Client: The target is a YbgC/FadM family acyl-CoA thioesterase from Halobacteria: MGTTDNTGQSDFQPVFENRVRFAETDQQGIVFYGEYFTFQDEAVSQLFRDIDYDYDRMHEDGWQVHVANTELNYRNAAEFGDVIVNELRVAEIGTASFTVDYRAKRAADDQLLVDGSVTHVAVDLETERPTRVPDAFREGVTAFQGGLPDS

The starting minibinder is: MSHKMYFLSASYKDGELRVIDEKGNKYIVDKKKLILGFLKWAEEMGVDEDDLKELRELVKEAMEDNN

Computed backbone of the complex, before any changes:
Amino acid sequence: MGTTDNTGQSDFQPVFENRVRFAETDQQGIVFYGEYFTFQDEAVSQLFRDIDYDYDRMHEDGWQVHVANTELNYRNAAEFGDVIVNELRVAEIGTASFTVDYRAKRAADDQLLVDGSVTHVAVDLETERPTRVPDAFREGVTAFQGGLPDS
Amino acid sequence: MSHKMYFLSASYKDGELRVIDEKGNKYIVDKKKLILGFLKWAEEMGVDEDDLKELRELVKEAMEDNN
Repeated sequence: MGTTDNTGQSDFQPVFENRVRFAETDQQGIVFYGEYFTFQDEAVSQLFRDIDYDYDRMHEDGWQVHVANTELNYRNAAEFGDVIVNELRVAEIGTASFTVDYRAKRAADDQLLVDGSVTHVAVDLETERPTRVPDAFREGVTAFQGGLPDS
Repeated sequence: MSHKMYFLSASYKDGELRVIDEKGNKYIVDKKKLILGFLKWAEEMGVDEDDLKELRELVKEAMEDNN
């Protein structure tokens, strides 16, 4: 079970909105496929701020994240001028890693555009080796979303 | 255009185009219209021609699937 209790089953949380810029689109006004990795990255940074465990706190506590794996499923196209609502949830926290689920929806019609996931490895700043995801980070995730989703 | 983009892998199976780029990013595209759009994007990005040749064959397979 991915949750801490039955009332704490987590849902996606909106963390970041962006309006598609001209530079993010091809000649037909369609968002470049690679731009969603940037949108996901910005959303993850906002998630860390929302759980009160941002990059500054990670550094102070002696660790950082490295992206180990990222995967996006492309469901529908977005266009220049669309507003994208980027939503996240932490799907899994292992010993030295965690996986964040991502989805991007168009604000105007709630259409799912892209969904996927990114896995981060917690790395000790001094040794540069994997290190345990701290309890404070795990507690922050629980406070933010109530627990982990059911697998 | 000064640096080639290339794919570490590409495949089509069970209605899904799956591509891994040189940075390890995984793209999964499962609608025919989006699979065609992926090919157009890859051509615009200047992906290595050997990889584009393979991708065109996978896209052809995808367009012929479930008709």

Consultant: Every structure and binding effect we discuss is computed, not measured.

Client: Hypothetically, would Leu34Val with Gly37Asp make this binder worse or better?

Consultant: Worse, by prediction. In the binder's first helix, Leu34 rests against target Tyr74 and Arg75 and hydrogen-bonds through its backbone to Tyr33, which Gly37 only grazes. The variant cannot be placed reliably, and this step cannot separate the swaps.

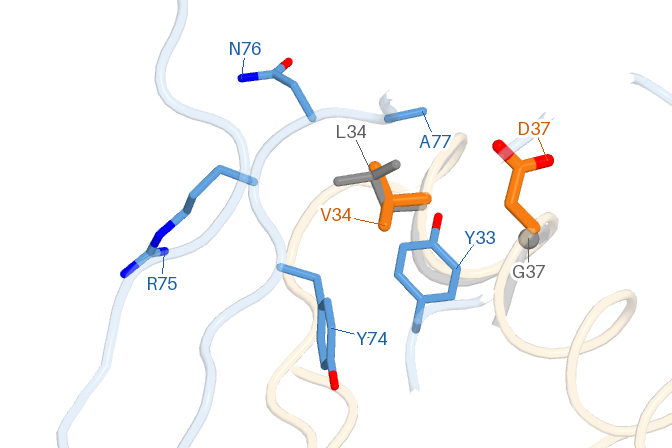
Leu34Val and Gly37Asp near target Tyr33, Tyr74 and Arg75, with old side chains gray, new ones orange and target residues blue. These views use one predicted model apiece and draw its polar contacts as dashes; the discussion ignores those that don't recur across predictions.

Client: Evaluate Leu34Ala with Phe38Tyr: better binder, worse, or equivalent?

Consultant: A far worse predicted binder, with no dependable docking. Alanine removes most of Leu34's hydrophobic bulk, while tyrosine adds a hydroxyl where Phe38 meets target Tyr33. Either could be responsible.

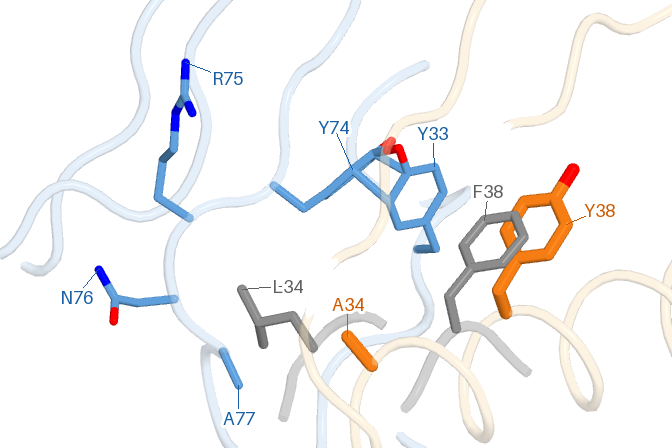
Leu34Ala and Phe38Tyr beside target Tyr33, Tyr74 and Arg75.

Client: Is the binder improved by Ile28Leu with Leu34Ser?

Consultant: It appears not; predicted binding worsens greatly and the placement becomes uncertain. Ile28, in the binder's third strand, pairs its backbone with target Leu72 and Tyr74. Leucine should permit that pairing, so I suspect small, polar Ser34, without proof.

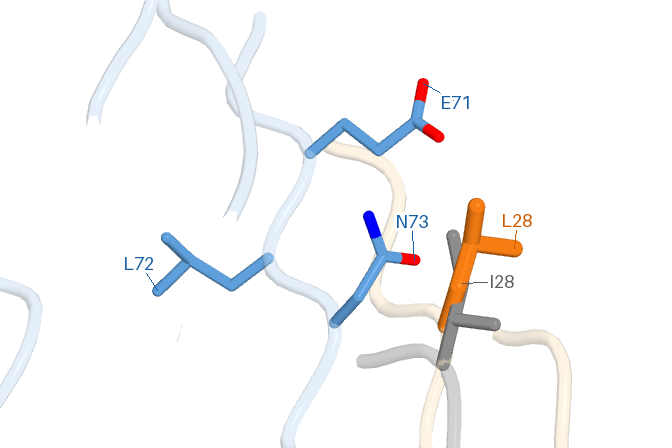
Ile28Leu with target Glu71, Leu72 and Asn73.

Client: Would Leu34Lys bind less or more avidly than the template, our best design so far?

Consultant: Far less avidly, in the prediction, and without a settled position. Lysine would replace a hydrophobic contact with a positive charge near target Arg75, probably costing both packing and electrostatics.

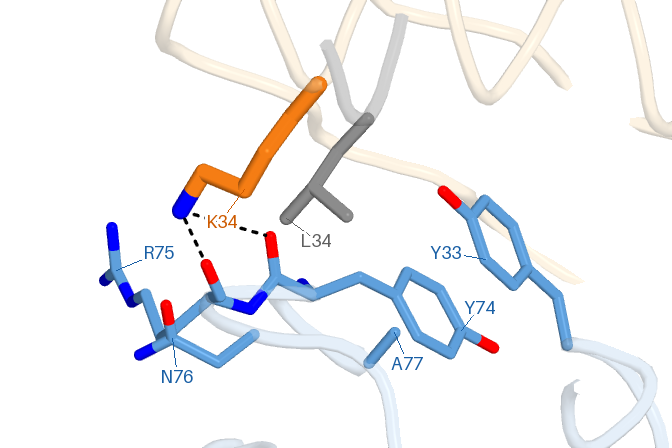
Leu34Lys near target Tyr33, Tyr74 and Arg75.

Client: Would Gly15Lys make binding worse or better?

Consultant: Much worse, as modelled, with no trustworthy complex. Binder Gly15 has no steady target contact, so contacts don't explain this. Its loop may need a backbone shape that glycine adopts more easily.

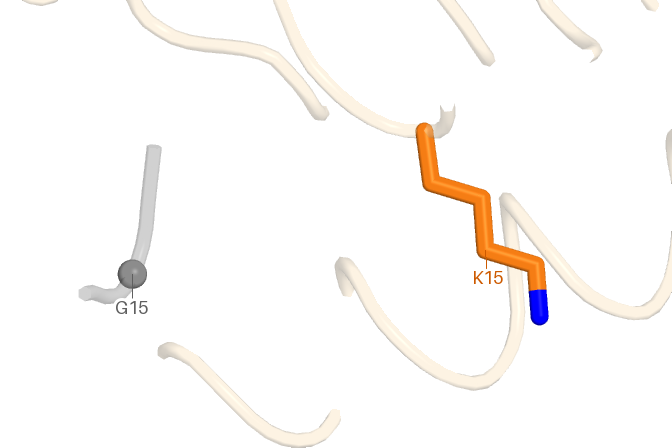
Gly15Lys laid onto the template's pose, with no target residue close enough to draw.

Client: How do you rate Asp30Trp with Leu34Phe?

Consultant: A far worse predicted binder, lacking a clear binding mode. Tryptophan cannot keep the salt bridge from the binder's loop residue Asp30 to target Arg75, and phenylalanine may crowd Leu34's space. Their shares are unknown.

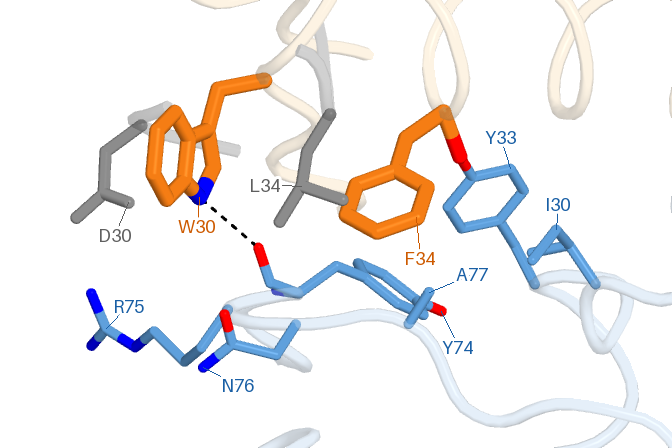
Asp30Trp and Leu34Phe near target Ile30, Tyr33, Tyr74 and Arg75.

Client: Does Leu34Val alone improve the binder?

Consultant: It appears not; predicted binding worsens and docking is unreliable, even without Gly37Asp. Valine is hydrophobic but shorter and branched near the backbone, so it may miss target Tyr74 and Arg75 or suit the helix poorly.

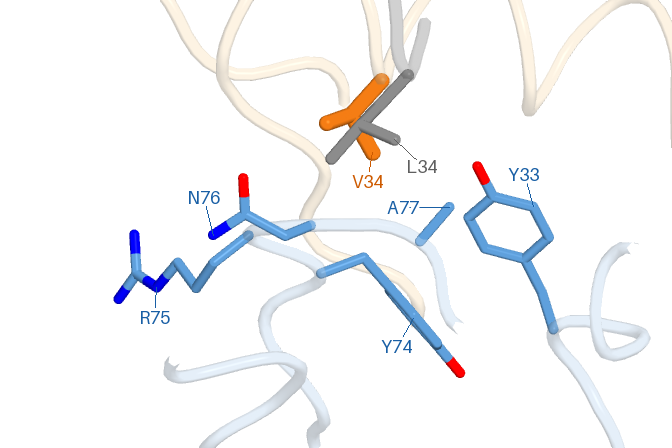
Leu34Val beside target Tyr33, Tyr74 and Arg75.

Client: Does Ile28Ala bind less or more avidly?

Consultant: About equally, by prediction, so Ile28 stays. Alanine loses the touch on target Glu71 but keeps Asn73 and the backbone hydrogen bonds to Leu72 and Tyr74. This position seems to work mainly through its backbone.

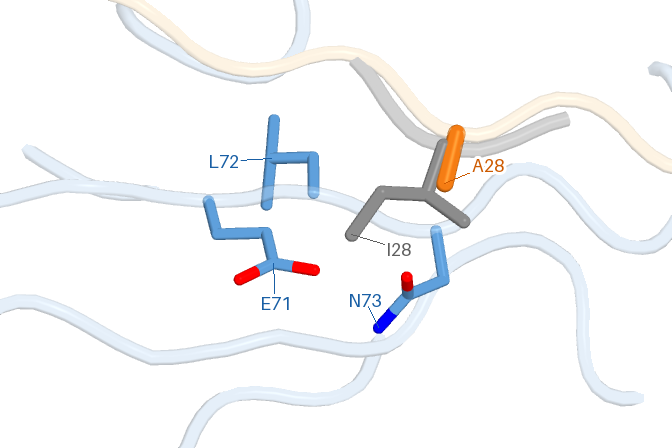
Ile28Ala alongside target Glu71, Leu72 and Asn73.

Client: Would Val29Ile make the binder worse or better?

Consultant: Better, as computed, and it becomes the template. From the third strand, Val29 reaches only target Tyr74; isoleucine also reaches Tyr33. Its extra carbon probably fills space between the rings while keeping the branching that strands favor.

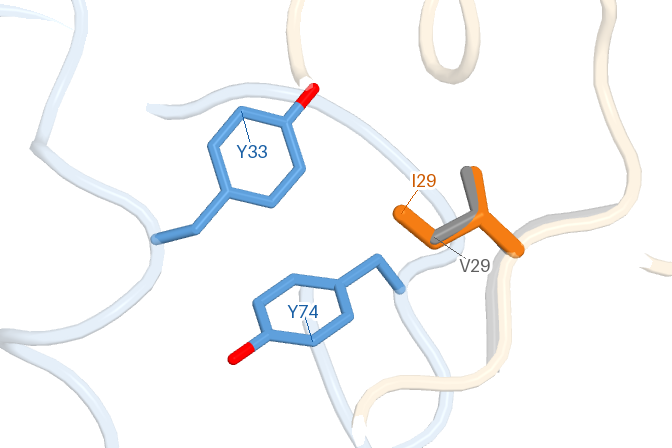
Val29Ile with target Tyr33 and Tyr74.

Client: Evaluate Lys26Thr with Lys31Asp.

Consultant: Roughly equivalent in the prediction, so neither is kept. Thr26 retains backbone pairing with target Thr70 and Leu72 but loses the hydrogen bond to Asn69. Loop residue 31 loses its bonds to Asn76 and the Arg75 backbone. A new salt bridge from binder Arg18 to target Glu71 may compensate.

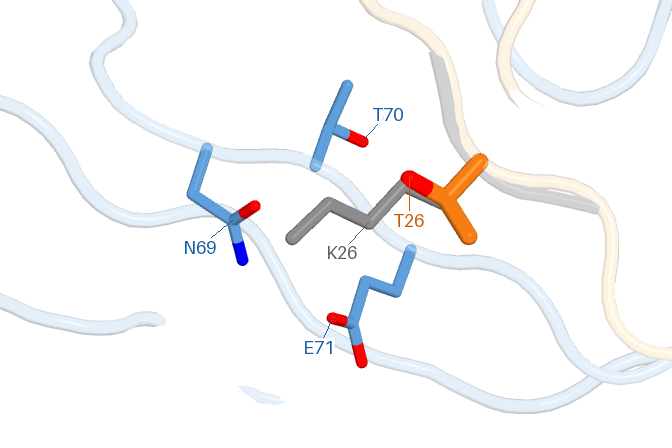
Lys26Thr by target Asn69, Thr70 and Glu71.

Client: Is the template improved by Ile29Leu with Lys31Arg?

Consultant: It appears not; modelled binding worsens. Leu29 still meets target Tyr33 and Tyr74, and Arg31 keeps the bonds to Arg75 and Asn76. The contacts don't explain the decline, though leucine may suit the strand less well.

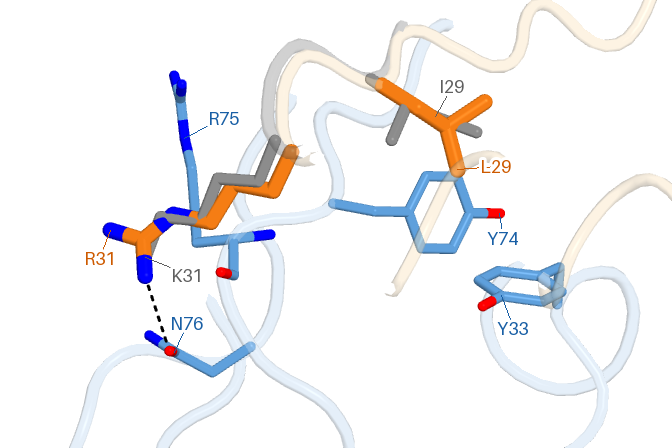
Ile29Leu and Lys31Arg near target Tyr33, Tyr74, Arg75 and Asn76.

Client: Does Ile29Phe with Glu44Met bind less or more avidly?

Consultant: Less avidly, by prediction. Phe29 keeps both target tyrosines, and Met44, in the first helix, keeps target Asp26 and Phe32. However, binder Leu34 loses its backbone bond to Tyr33. The bulky ring may shift things, but neither swap is isolated.

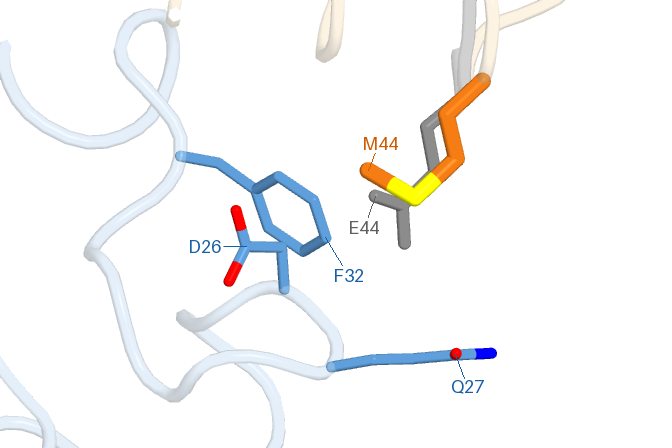
Glu44Met near target Asp26, Gln27 and Phe32.

Client: Would Ile29Val with Glu54Lys be worse or better?

Consultant: Worse, as modelled. Val29 touches both target tyrosines here, and position 54, in the second helix, makes no steady contact before or after. Contacts reveal little, but the result fits the earlier preference for isoleucine over valine.

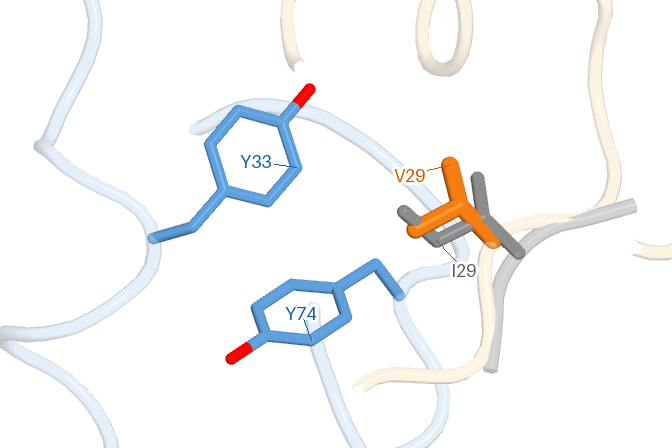
Ile29Val with target Tyr33 and Tyr74.

Client: What is your verdict on Tyr27Ser with Ile28Val?

Consultant: A far worse predicted binder, with no reliable placement. Binder Tyr27 lies against target Tyr33, Phe37 and Tyr74, an aromatic patch that serine could hardly cover. Since position 28 tolerates alanine, losing the ring is the likelier cause.

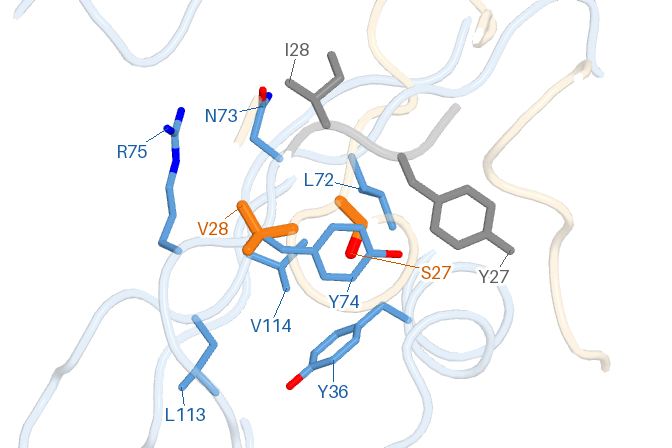
Tyr27Ser and Ile28Val laid onto the template's pose, near target Tyr36, Leu72, Asn73 and Tyr74.

Client: Do Asp30Ala and Glu44Arg improve the binder?

Consultant: It appears not; predicted binding hardly changes, and the template stands. Asp30 only brushes target Arg75 in this template, so alanine probably sacrifices little. Arg44 keeps target Phe32 but loses Asp26, forming no salt bridge despite their opposite charges.

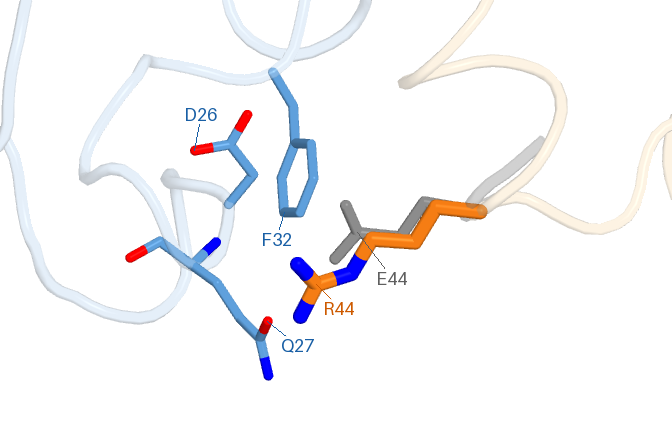
Glu44Arg near target Asp26, Gln27 and Phe32.

Client: Does Asn25Arg with Trp41Glu bind less or more avidly?

Consultant: More avidly, by prediction, and both join the template. Arg25, in the third strand, keeps asparagine's contacts with target Phe37 and Thr70. In the first helix, Glu41 still lies against target Phe32 and Tyr33 and adds a hydrogen bond to Tyr33's backbone, perhaps outweighing the like charge of nearby Asp26. Binder Glu44 gains target Gln27, while Ile28 loses Glu71. Neither swap earns sole credit.

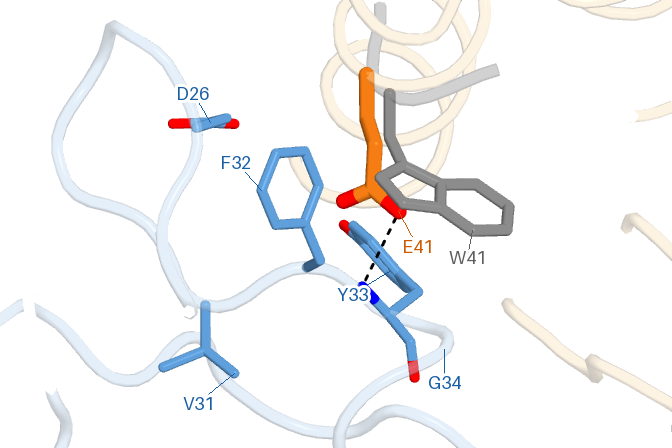
Trp41Glu among target Asp26, Phe32, Tyr33 and Gly34.

Client: Would Arg25Trp with Tyr27Arg make it worse or better?

Consultant: Far worse, as computed, with docking left uncertain. Arginine puts a charge where Tyr27 covers target Tyr33, Gly34, Phe37 and Tyr74. That fits a need for the ring, although Trp25 might also crowd Phe37 and Thr70.

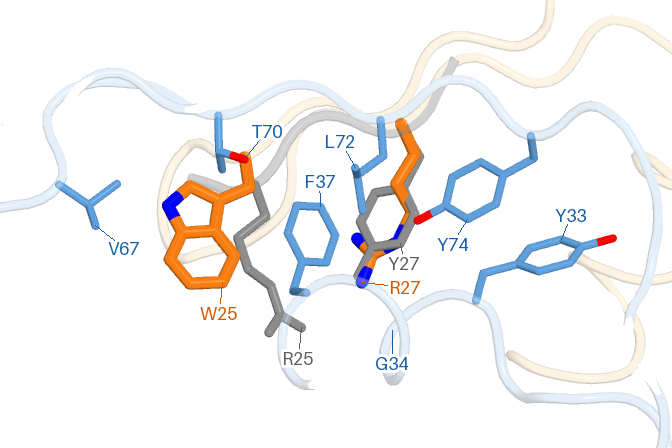
Arg25Trp and Tyr27Arg near target Tyr33, Phe37, Thr70 and Tyr74.

Client: Evaluate Tyr6Arg with Gly37Asn.

Consultant: A better predicted binder, so both are kept. Position 6, in a loop, has no steady target contact either way. Where Gly37 only grazed target Tyr33, asparagine's neutral amide hydrogen-bonds to Asp26, and binder Glu41 now rests against Asp26 too. Asn37 is the plausible contributor, though it is not tested alone.

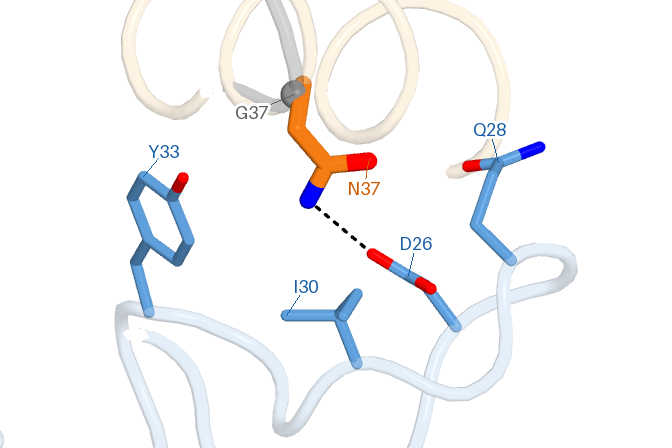
Gly37Asn near target Asp26, Gln28, Ile30 and Tyr33.

Client: Which design is best overall?

Consultant: This one, carrying Tyr6Arg, Asn25Arg, Val29Ile, Gly37Asn and Trp41Glu. Its modelled interface is confident, and it is predicted to bind far better than the start: MSHKMRFLSASYKDGELRVIDEKGRKYIIDKKKLILNFLKEAEEMGVDEDDLKELRELVKEAMEDNN

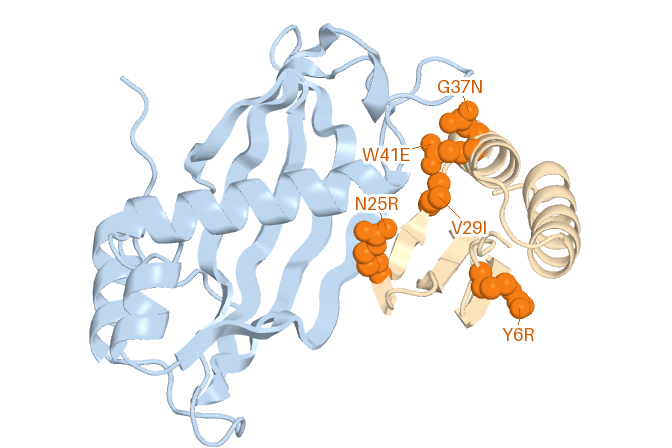
The final complex, with the target pale blue, the binder pale orange and changed side chains as orange spheres.

Client: What does this target want from a binder?

Consultant: The predictions favor a strand whose positions 26 and 28 pair by backbone with target Thr70, Leu72 and Tyr74; their side chains seem more negotiable. Around the target's Tyr33, Phe37 and Tyr74, they favor an aromatic ring at binder position 27 and isoleucine at 29, with leucine at 34 beside Arg75. Binder Phe38 and Met45 add hydrophobic contact with target Tyr33 and Phe32, respectively.

Polar groups suit the margins: binder Asn37 bonds to target Asp26, and Glu41 to the Tyr33 backbone, though each arrives with a second swap. The bonds from binder Asp30 and Lys31 around target Arg75 look less essential.

The predictions argue against replacing Leu34, putting small or charged residues at 27, departing from isoleucine at 29, or placing lysine at 15, even though that loop makes no steady contact there.